Substitutions in a minibinder against a Sphingobacteriaceae ester cyclase

The target was an ester cyclase from Sphingobacteriaceae, possibly a single domain of it.

Target sequence: MPDLQFKIDFIVASENQVASRLIFHCTPKAEFKGIPVNGRKVLFAEHVFYKLLDDKISEVSLLIDTDAIRAQISQ

Starting binder sequence: GVRIVIKEARLRLRKGRKPRLTLKAEVDDEDVELEFEVDSIEQAFIALSVFIGAVTVYGSVEEAFEIVRRVLRQ

Predicted structure:
């Protein structure tokens, strides 16, 4: 059973772009942007922006709410 | 940290079979190509978004791929 739980807040699309916001609830196993791994389960938002070209995803931009993760790990 | 660059994702429609999403990515400077079957375009973006998040927090392409496969089967 995977530890990762998620909910889709929204997925919206235009002609050549897609944006998603997911809420993850999981226990990180890898250091991310200087945030240490300490075994705590965290709740955070993930935002992904996709650009489409010729029926392919040509660009992906990721923004994770690292401030929320850092705050929860530091408790 | 884990660094992820999605180079390309393609949704291929196939006659008589589920659509197949092919993902080309670079994870910590290593090229990977992954495929999974999806039921819709929306599910393809769900799979991608879950994959990206899982690789980021678990640091493992294999674990992230298996998580996505399980999510798609539920």
């Amino acid at each position: 059973m995977p530890d990762l739980q998620f909910k889709i807040d929204f997925i919206v699309a235009s002609e050549n772009q897609v944006a998603s916001r997911l809420i993850f609830h999981c226990t990180p196993k890898a250091e991310f942007k200087g945030i240490p791994v300490n075994g705590r389960k965290v709740l955070f938002a993930e935002h992904v922006f996709y650009k489409l070209l010729d029926d392919k995803i040509s660009e992906v931009s990721l923004l994770i709410d690292t401030d929320a993760i850092r705050a929860q790990i530091s408790q | 940290g884990v660094r992820i660059v999605i180079k390309e994702a393609r949704l291929r429609l196939r006659k008589g079979r589920k659509p197949r999403l092919t993902l080309k990515a670079e994870v910590d400077d290593e090229d990977v190509e992954l495929e999974f079957e999806v039921d819709s375009i929306e599910q393809a973006f769900i799979a991608l978004s879950v994959f990206i998040g899982a690789v980021t927090v678990y640091g493992s392409v294999e674990e992230a791929f298996e998580i996505v496969r399980r999510v798609l089967r539920q």

All structures and outcomes here were computed rather than measured, and each verdict on binding came from a predicted score for the interface.

Step 1 changed binder Leu48 to Phe and Ser49 to Thr, both in the first helix. Leu48 had rested against target Tyr50, while Ser49 had hydrogen-bonded to target Ser20 and Tyr50 and touched Leu22. The modelled interaction got weaker, and the starting design remained the baseline. Phe48 additionally reached target Ile57, and Thr49 met target Val48 but lost the Ser20 bond. Extra bulk at either position may have fitted poorly around Tyr50.

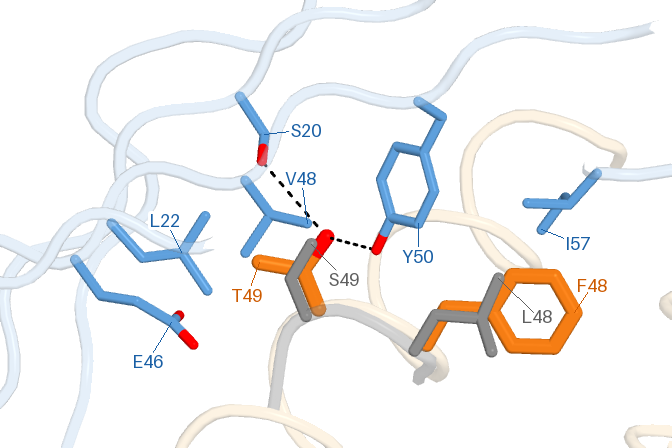
Binder Ser49 to Thr and Leu48 to Phe, with old side chains gray, new ones orange, and target residues including Ser20, Tyr50 and Ile57 blue. Throughout, dashed lines are the polar contacts of just the one model drawn; only those that persist from model to model count as bonds in the text.

Step 2 changed binder Ala9 to Trp in the first strand and Glu63 to Gln in the second helix. Ala9 had touched target Ile57 and paired with its backbone, and Glu63 had formed a salt bridge with target Lys29. The pair was predicted to be tolerated, without displacing the baseline. Trp9 still touched Ile57 and Gln63 met target Pro2, which perhaps offset the loss of the backbone bond and salt bridge.

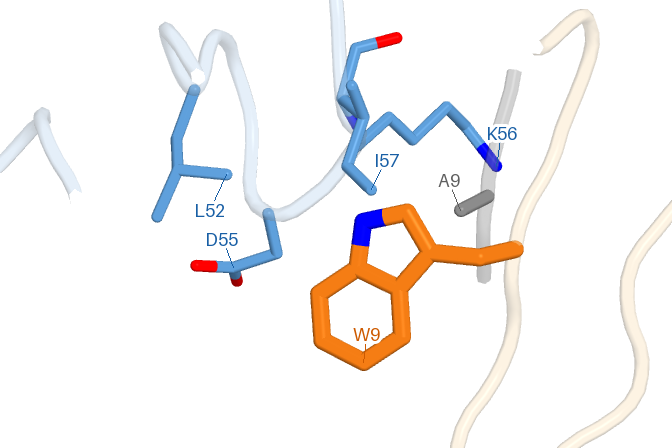
Binder Ala9 to Trp, beside target Leu52, Asp55, Lys56 and Ile57.

Step 3 changed binder Glu42 to Leu and Ser49 to Ala in the first helix. Glu42 had grazed target Ile11, and Ser49 had bonded to target Ser20 and Tyr50. The design was about level by the score and was not kept. Leu42 settled against Ile11, while Ala49 retained only the contact with target Leu22. Either the serine's hydrogen bonds mattered little or the leucine compensated for them.

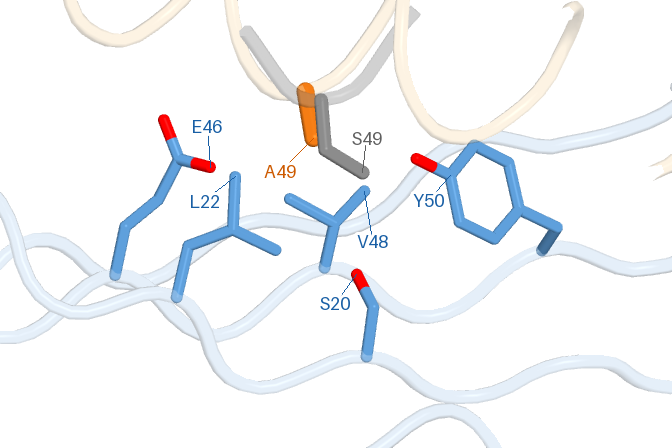
Binder Ser49 to Ala, near target Ser20, Leu22 and Tyr50.

Step 4 combined binder Glu42 to Leu with Gly53 to Thr, further along the same helix. Glu42 had lain at the edge of target Ile11, and the Gly53 backbone had hydrogen-bonded to target Glu46. The combination was predicted to be advantageous and became the baseline. Leu42 again met Ile11, while Thr53 nestled against target Phe24 and Phe44 and bonded to Glu46. Threonine probably filled space that glycine had left empty, suiting both the aromatic and the acidic neighbours, although it was not tested alone.

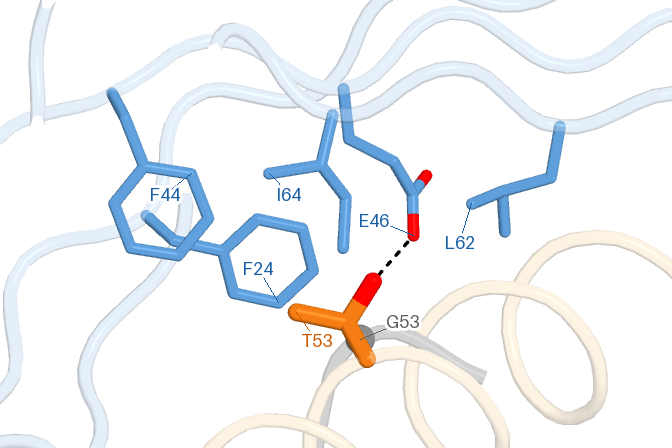
Binder Gly53 to Thr, among target Phe24, Phe44 and Glu46.

Step 5 changed binder Ala9 to Ser and Val50 to Thr. Ala9 had paired with target Ile57, and Val50, in the first helix, had leaned on target Phe6 and Phe24. The modelled interaction got much weaker. Ser9 bonded to the Ile57 backbone through its side chain, Thr50 only skimmed the aromatic rings, and binder Arg10 and Leu11 lost their bonds to target Asp55. A hydroxyl in a hydrophobic patch, a loosened strand, or both could have been responsible.

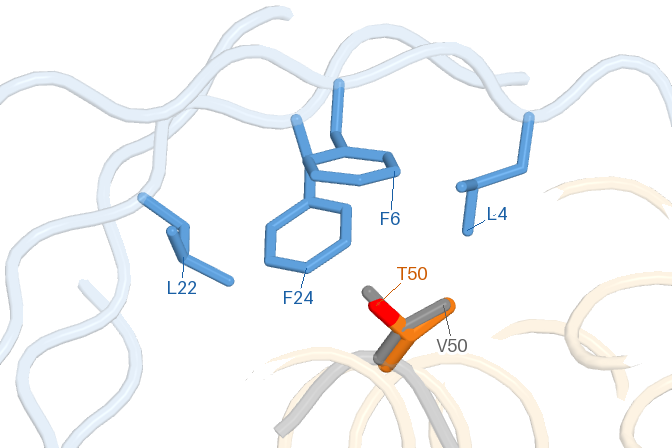
Binder Val50 to Thr, facing target Leu4, Phe6, Leu22 and Phe24.

Step 6 made a single substitution in the first helix, binder Ala54 to Asp. The alanine had lightly touched target Leu4. The result was far inferior by the score. Asp54 made only faint contact with target Leu4 and Phe24, while binder Tyr58 lost its bonds to target Asp3 and binder Leu11 its bond to target Asp55. A charge was probably costly in this tight, nonpolar space.

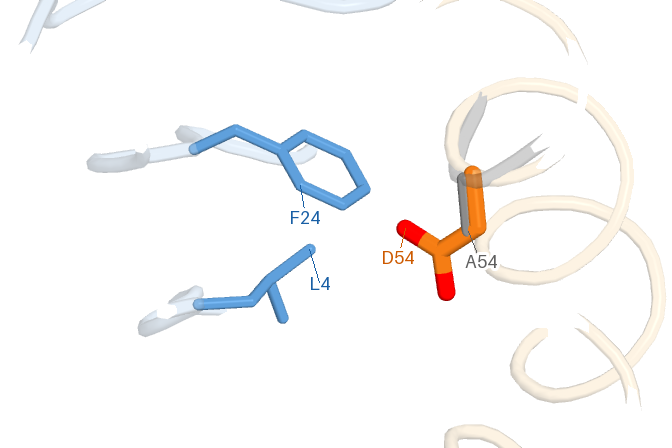
Binder Ala54 to Asp, next to target Leu4 and Phe24.

Step 7 changed binder Val71 to Asn in the second helix, where the valine had rested on target Phe6. The modelled interaction got stronger, and Asn71 joined the baseline. The asparagine lay against the same ring and no other contact changed, so the contacts did not explain the gain.

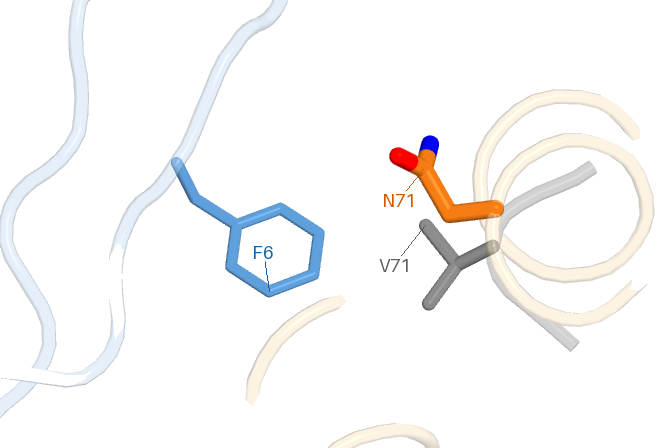
Binder Val71 to Asn, beside target Phe6.

Step 8 changed binder Leu48 to Phe and Tyr58 to Asn. Leu48 had touched target Tyr50. Tyr58, late in the first helix, had lain against target Pro2, Leu4 and Lys29 and hydrogen-bonded to Asp3 and the Leu4 backbone. The pair was predicted to be severely damaging. Phe48 added target Val60, but Asn58 held only Lys29. Losing the tyrosine's hold on the target's N-terminus was a likely cause, though Phe48 may have contributed.

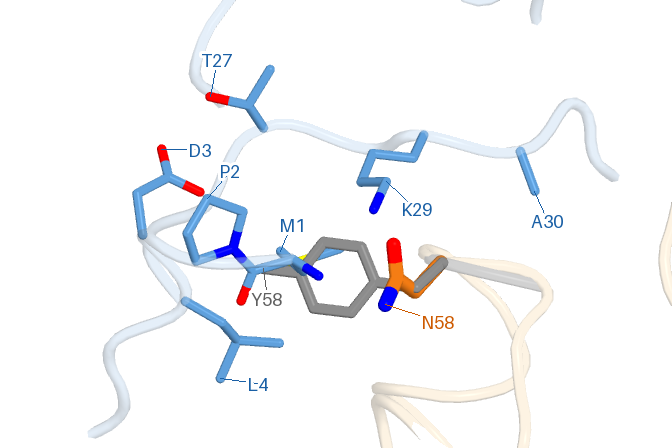
Binder Tyr58 to Asn, near target Pro2, Asp3, Leu4 and Lys29.

Step 9 tested binder Ser49 to Ala alone. In this baseline the serine had hydrogen-bonded to target Tyr50. The substitution was predicted to be tolerated but was not carried forward. Ala49 made only glancing contacts, including with target Leu22 and Tyr50, which suggested that the serine's bonds added little.

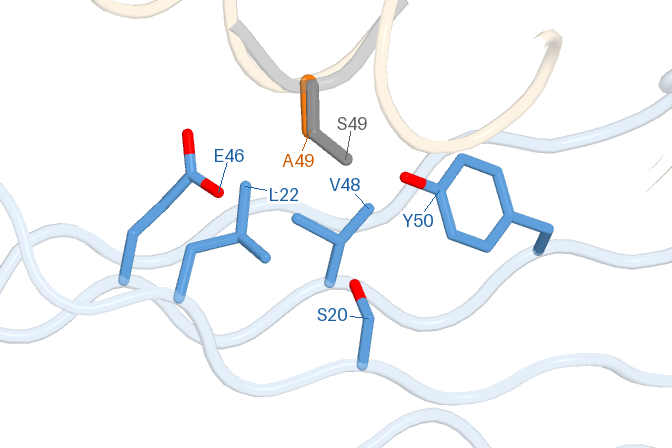
Binder Ser49 to Ala, with target Leu22, Glu46, Val48 and Tyr50.

Step 10 changed binder Val2 to Ala and Leu48 to Ala. Val2, in the N-terminal loop, had brushed target Glu31, and Leu48 had sat against target Tyr50. By the score, the design was far inferior. Ala2 had no lasting contact, Ala48 still touched Tyr50, and the salt bridge from binder Arg10 to target Asp55 disappeared. Alanine probably covered less of the tyrosine ring, but the effects of the substitutions could not be separated.

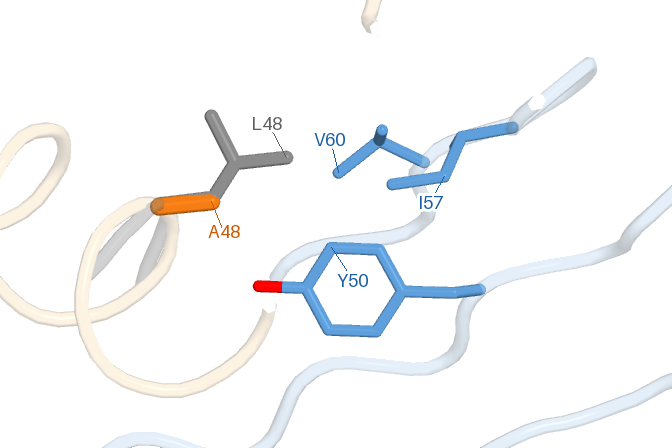
Binder Leu48 to Ala, near target Tyr50, Ile57 and Val60.

Step 11 changed binder Leu11 to Asn and Tyr58 to Asp. Leu11, in the first strand, had paired with the backbone of target Asp55, and Tyr58 had engaged target Pro2, Asp3, Leu4 and Lys29. The modelled interaction became far weaker. Asn11 lost the pairing, and Asp58 contacted only target Met1 and Lys29. Separate parts of the interface seemed to suffer together, and the new carboxylate may also have been repelled by target Asp3.

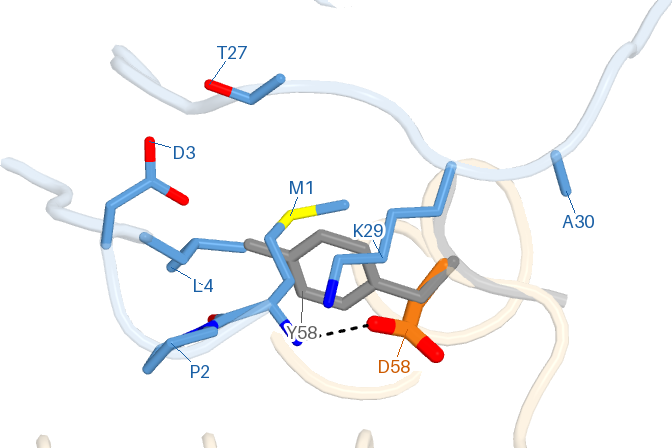
Binder Tyr58 to Asp, near target Met1, Asp3, Leu4 and Lys29.

Step 12 changed binder Glu63 to Trp and Arg70 to Met in the second helix. Glu63 had touched target Pro2 and formed a salt bridge with Lys29, while Arg70 had just reached target Met1 and Pro2. The modelled interaction hardly changed, and the baseline stood. Trp63 stayed on Pro2, and Met70 had no stable partner. As in step 2, the Lys29 salt bridge appeared dispensable.

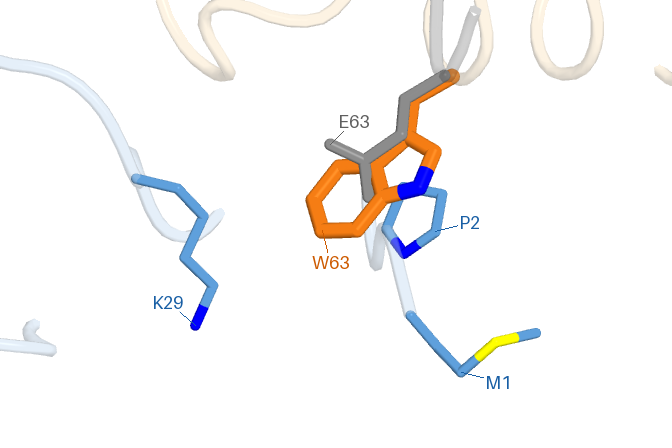
Binder Glu63 to Trp, beside target Met1, Pro2 and Lys29.

Step 13 changed binder Ala9 to Gln and Leu48 to Trp. Ala9 had paired with target Ile57, and Leu48 had contacted target Tyr50. These substitutions were predicted to be highly damaging. Gln9 touched Ile57 without the backbone bond, Trp48 spanned target Tyr50 and Val60, and binder Arg10 and Leu11 lost links to target Asp55. The larger side chains may have pushed the binder's strand out of position.

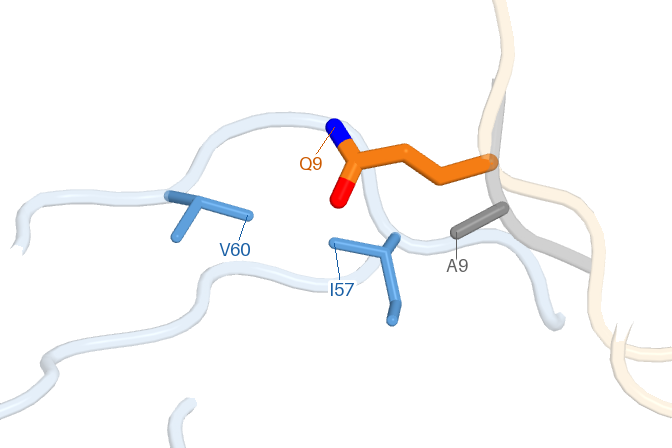
Binder Ala9 to Gln, next to target Ile57 and Val60.

Step 14 changed binder Ala9 to Arg and Ile46 to Val. Ala9 had bonded to target Ile57, and Ile46, in the first helix, had sat among target Phe6, Ile8, Ile11 and Leu22. The design was inferior by the score. Arg9 kept the backbone pairing and added target Val60, whereas Val46 reached only Phe6 and Ile8. Poorer filling of that hydrophobic patch was a plausible reason, though the arginine could not be ruled out.

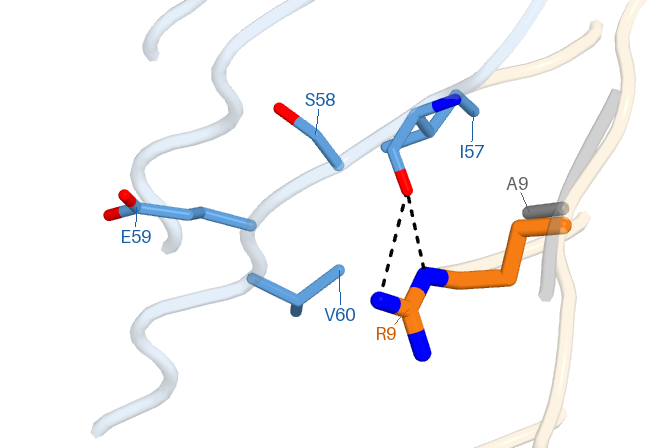
Binder Ala9 to Arg, alongside target Ile57, Ser58, Glu59 and Val60.

Step 15 changed binder Ile46 to Glu and Thr53 to Gly. Ile46 had occupied the patch around target Phe6, and Thr53 had contacted target Phe24, Phe44 and Glu46. The modelled interaction got markedly weaker. The new glutamate touched only target Ile8 and Ile11, Gly53 gave up the aromatic contacts, and the binder's first strand lost bonds to the target. A charge among hydrophobic residues and a reopened gap probably both counted against it.

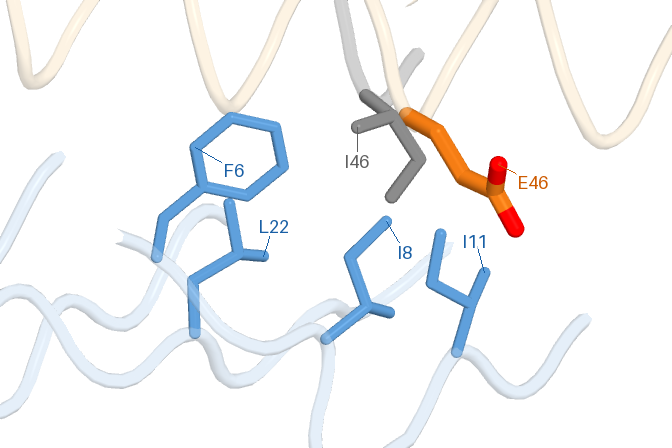
Binder Ile46 to Glu, among target Phe6, Ile8, Ile11 and Leu22.

Step 16 changed binder Ala54 to Arg, where the alanine had made slight contact with target Leu4. This was predicted to be very damaging. The binder could not be placed reliably on the target, so no new contacts could be described. Together with step 6, the result suggested that this position had little room for a larger, charged side chain.

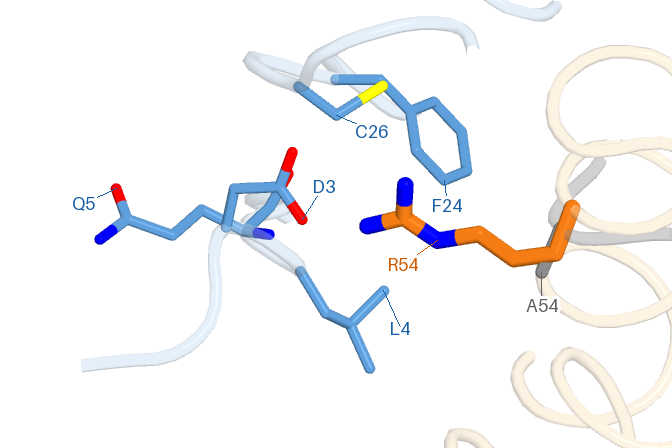
Binder Ala54 to Arg, with target Leu4, Phe24 and Cys26.

Step 17 changed binder Leu42 to Tyr and Ile67 to Met. Leu42 had rested on target Ile11, and Ile67, in the second helix, on target Pro2 and Leu4. The result was inferior to the baseline by the score. Tyr42 added target Ile8 and Met67 kept the same partners, but binder Leu11 lost its backbone bond to target Asp55. That loss may have mattered, as the local contacts offered no clear explanation.

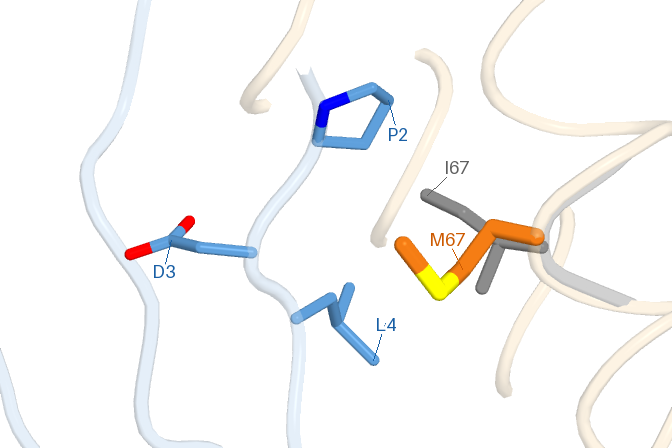
Binder Ile67 to Met, beside target Pro2, Asp3 and Leu4.

Step 18 changed binder Thr53 to Tyr. The threonine had lain against target Phe24 and Phe44 and bonded to Glu46. The modelled interaction got far weaker, and no dependable arrangement of the complex emerged. A space that accommodated threonine was probably too small for an aromatic ring.

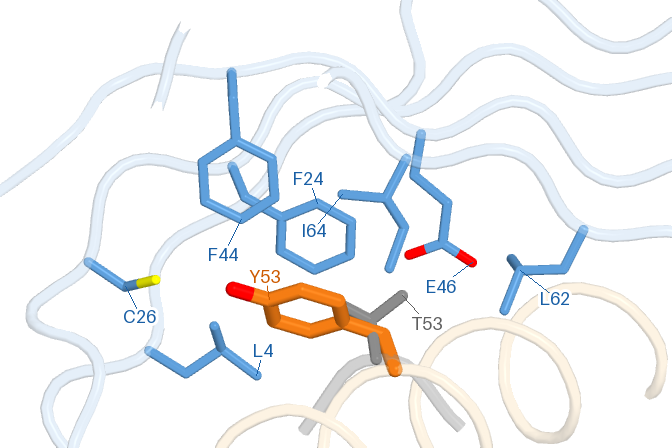
Binder Thr53 to Tyr, with target Phe24, Phe44, Glu46 and Leu62.

Step 19 changed binder Gly1 to Ser and Leu11 to Ile. Gly1 had grazed target Glu31, and Leu11 had paired with the backbone of target Asp55. The design was superior by the score and became the baseline. Ser1 only brushed target Glu31 and Phe32, while binder Ile11 kept the pairing and gained contact with target Ile57. That contact and isoleucine's preference for strands may have helped, although neither substitution was tested alone.

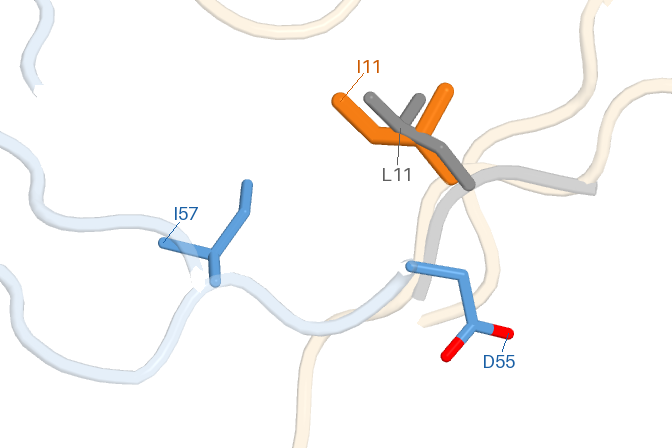
Binder Leu11 to Ile, beside target Asp55 and Ile57.

The design from step 19 was the best overall, and far superior to the start by the score. It carried Gly1 to Ser, Leu11 to Ile, Glu42 to Leu, Gly53 to Thr and Val71 to Asn, and its interface was predicted with confidence.

Final binder sequence: SVRIVIKEARIRLRKGRKPRLTLKAEVDDEDVELEFEVDSILQAFIALSVFITAVTVYGSVEEAFEIVRRNLRQ

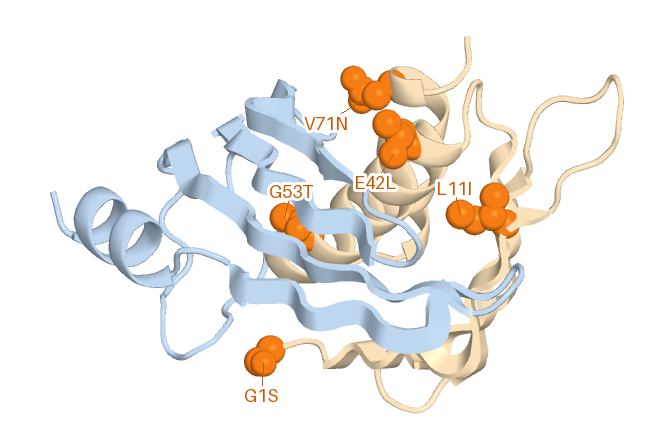
The whole final complex, with the target pale blue, the binder pale orange and side chains that differ from the start as orange spheres.

The predictions favored a binder whose first helix laid nonpolar side chains across the target's strands. Binder Leu42, Ile46 and Val50 covered the region around target Phe6, Ile11 and Phe24, while binder Phe45 and a medium-sized Leu48 met target Tyr50. Position 53 did best with threonine, which reached target Phe24 and Phe44 while bonding to Glu46. Position 54 favored a small alanine, and position 58 a tyrosine able to pack against and hydrogen-bond to the target's N-terminus.

They also favored a binder strand paired with target Asp55 and Ile57, with alanine at 9, Arg10 supplying a salt bridge and an aliphatic residue at 11. Every design that lost the backbone bond to Asp55 was inferior by the score. Binder positions 63 and 70 were permissive, and 49 accepted alanine. The changes to avoid were charge at 54 and bulk at 53 or 54 and, on the less certain evidence of paired substitutions, shorter or more polar residues at 46, 50 and 58, and alanine or aromatic residues at 48.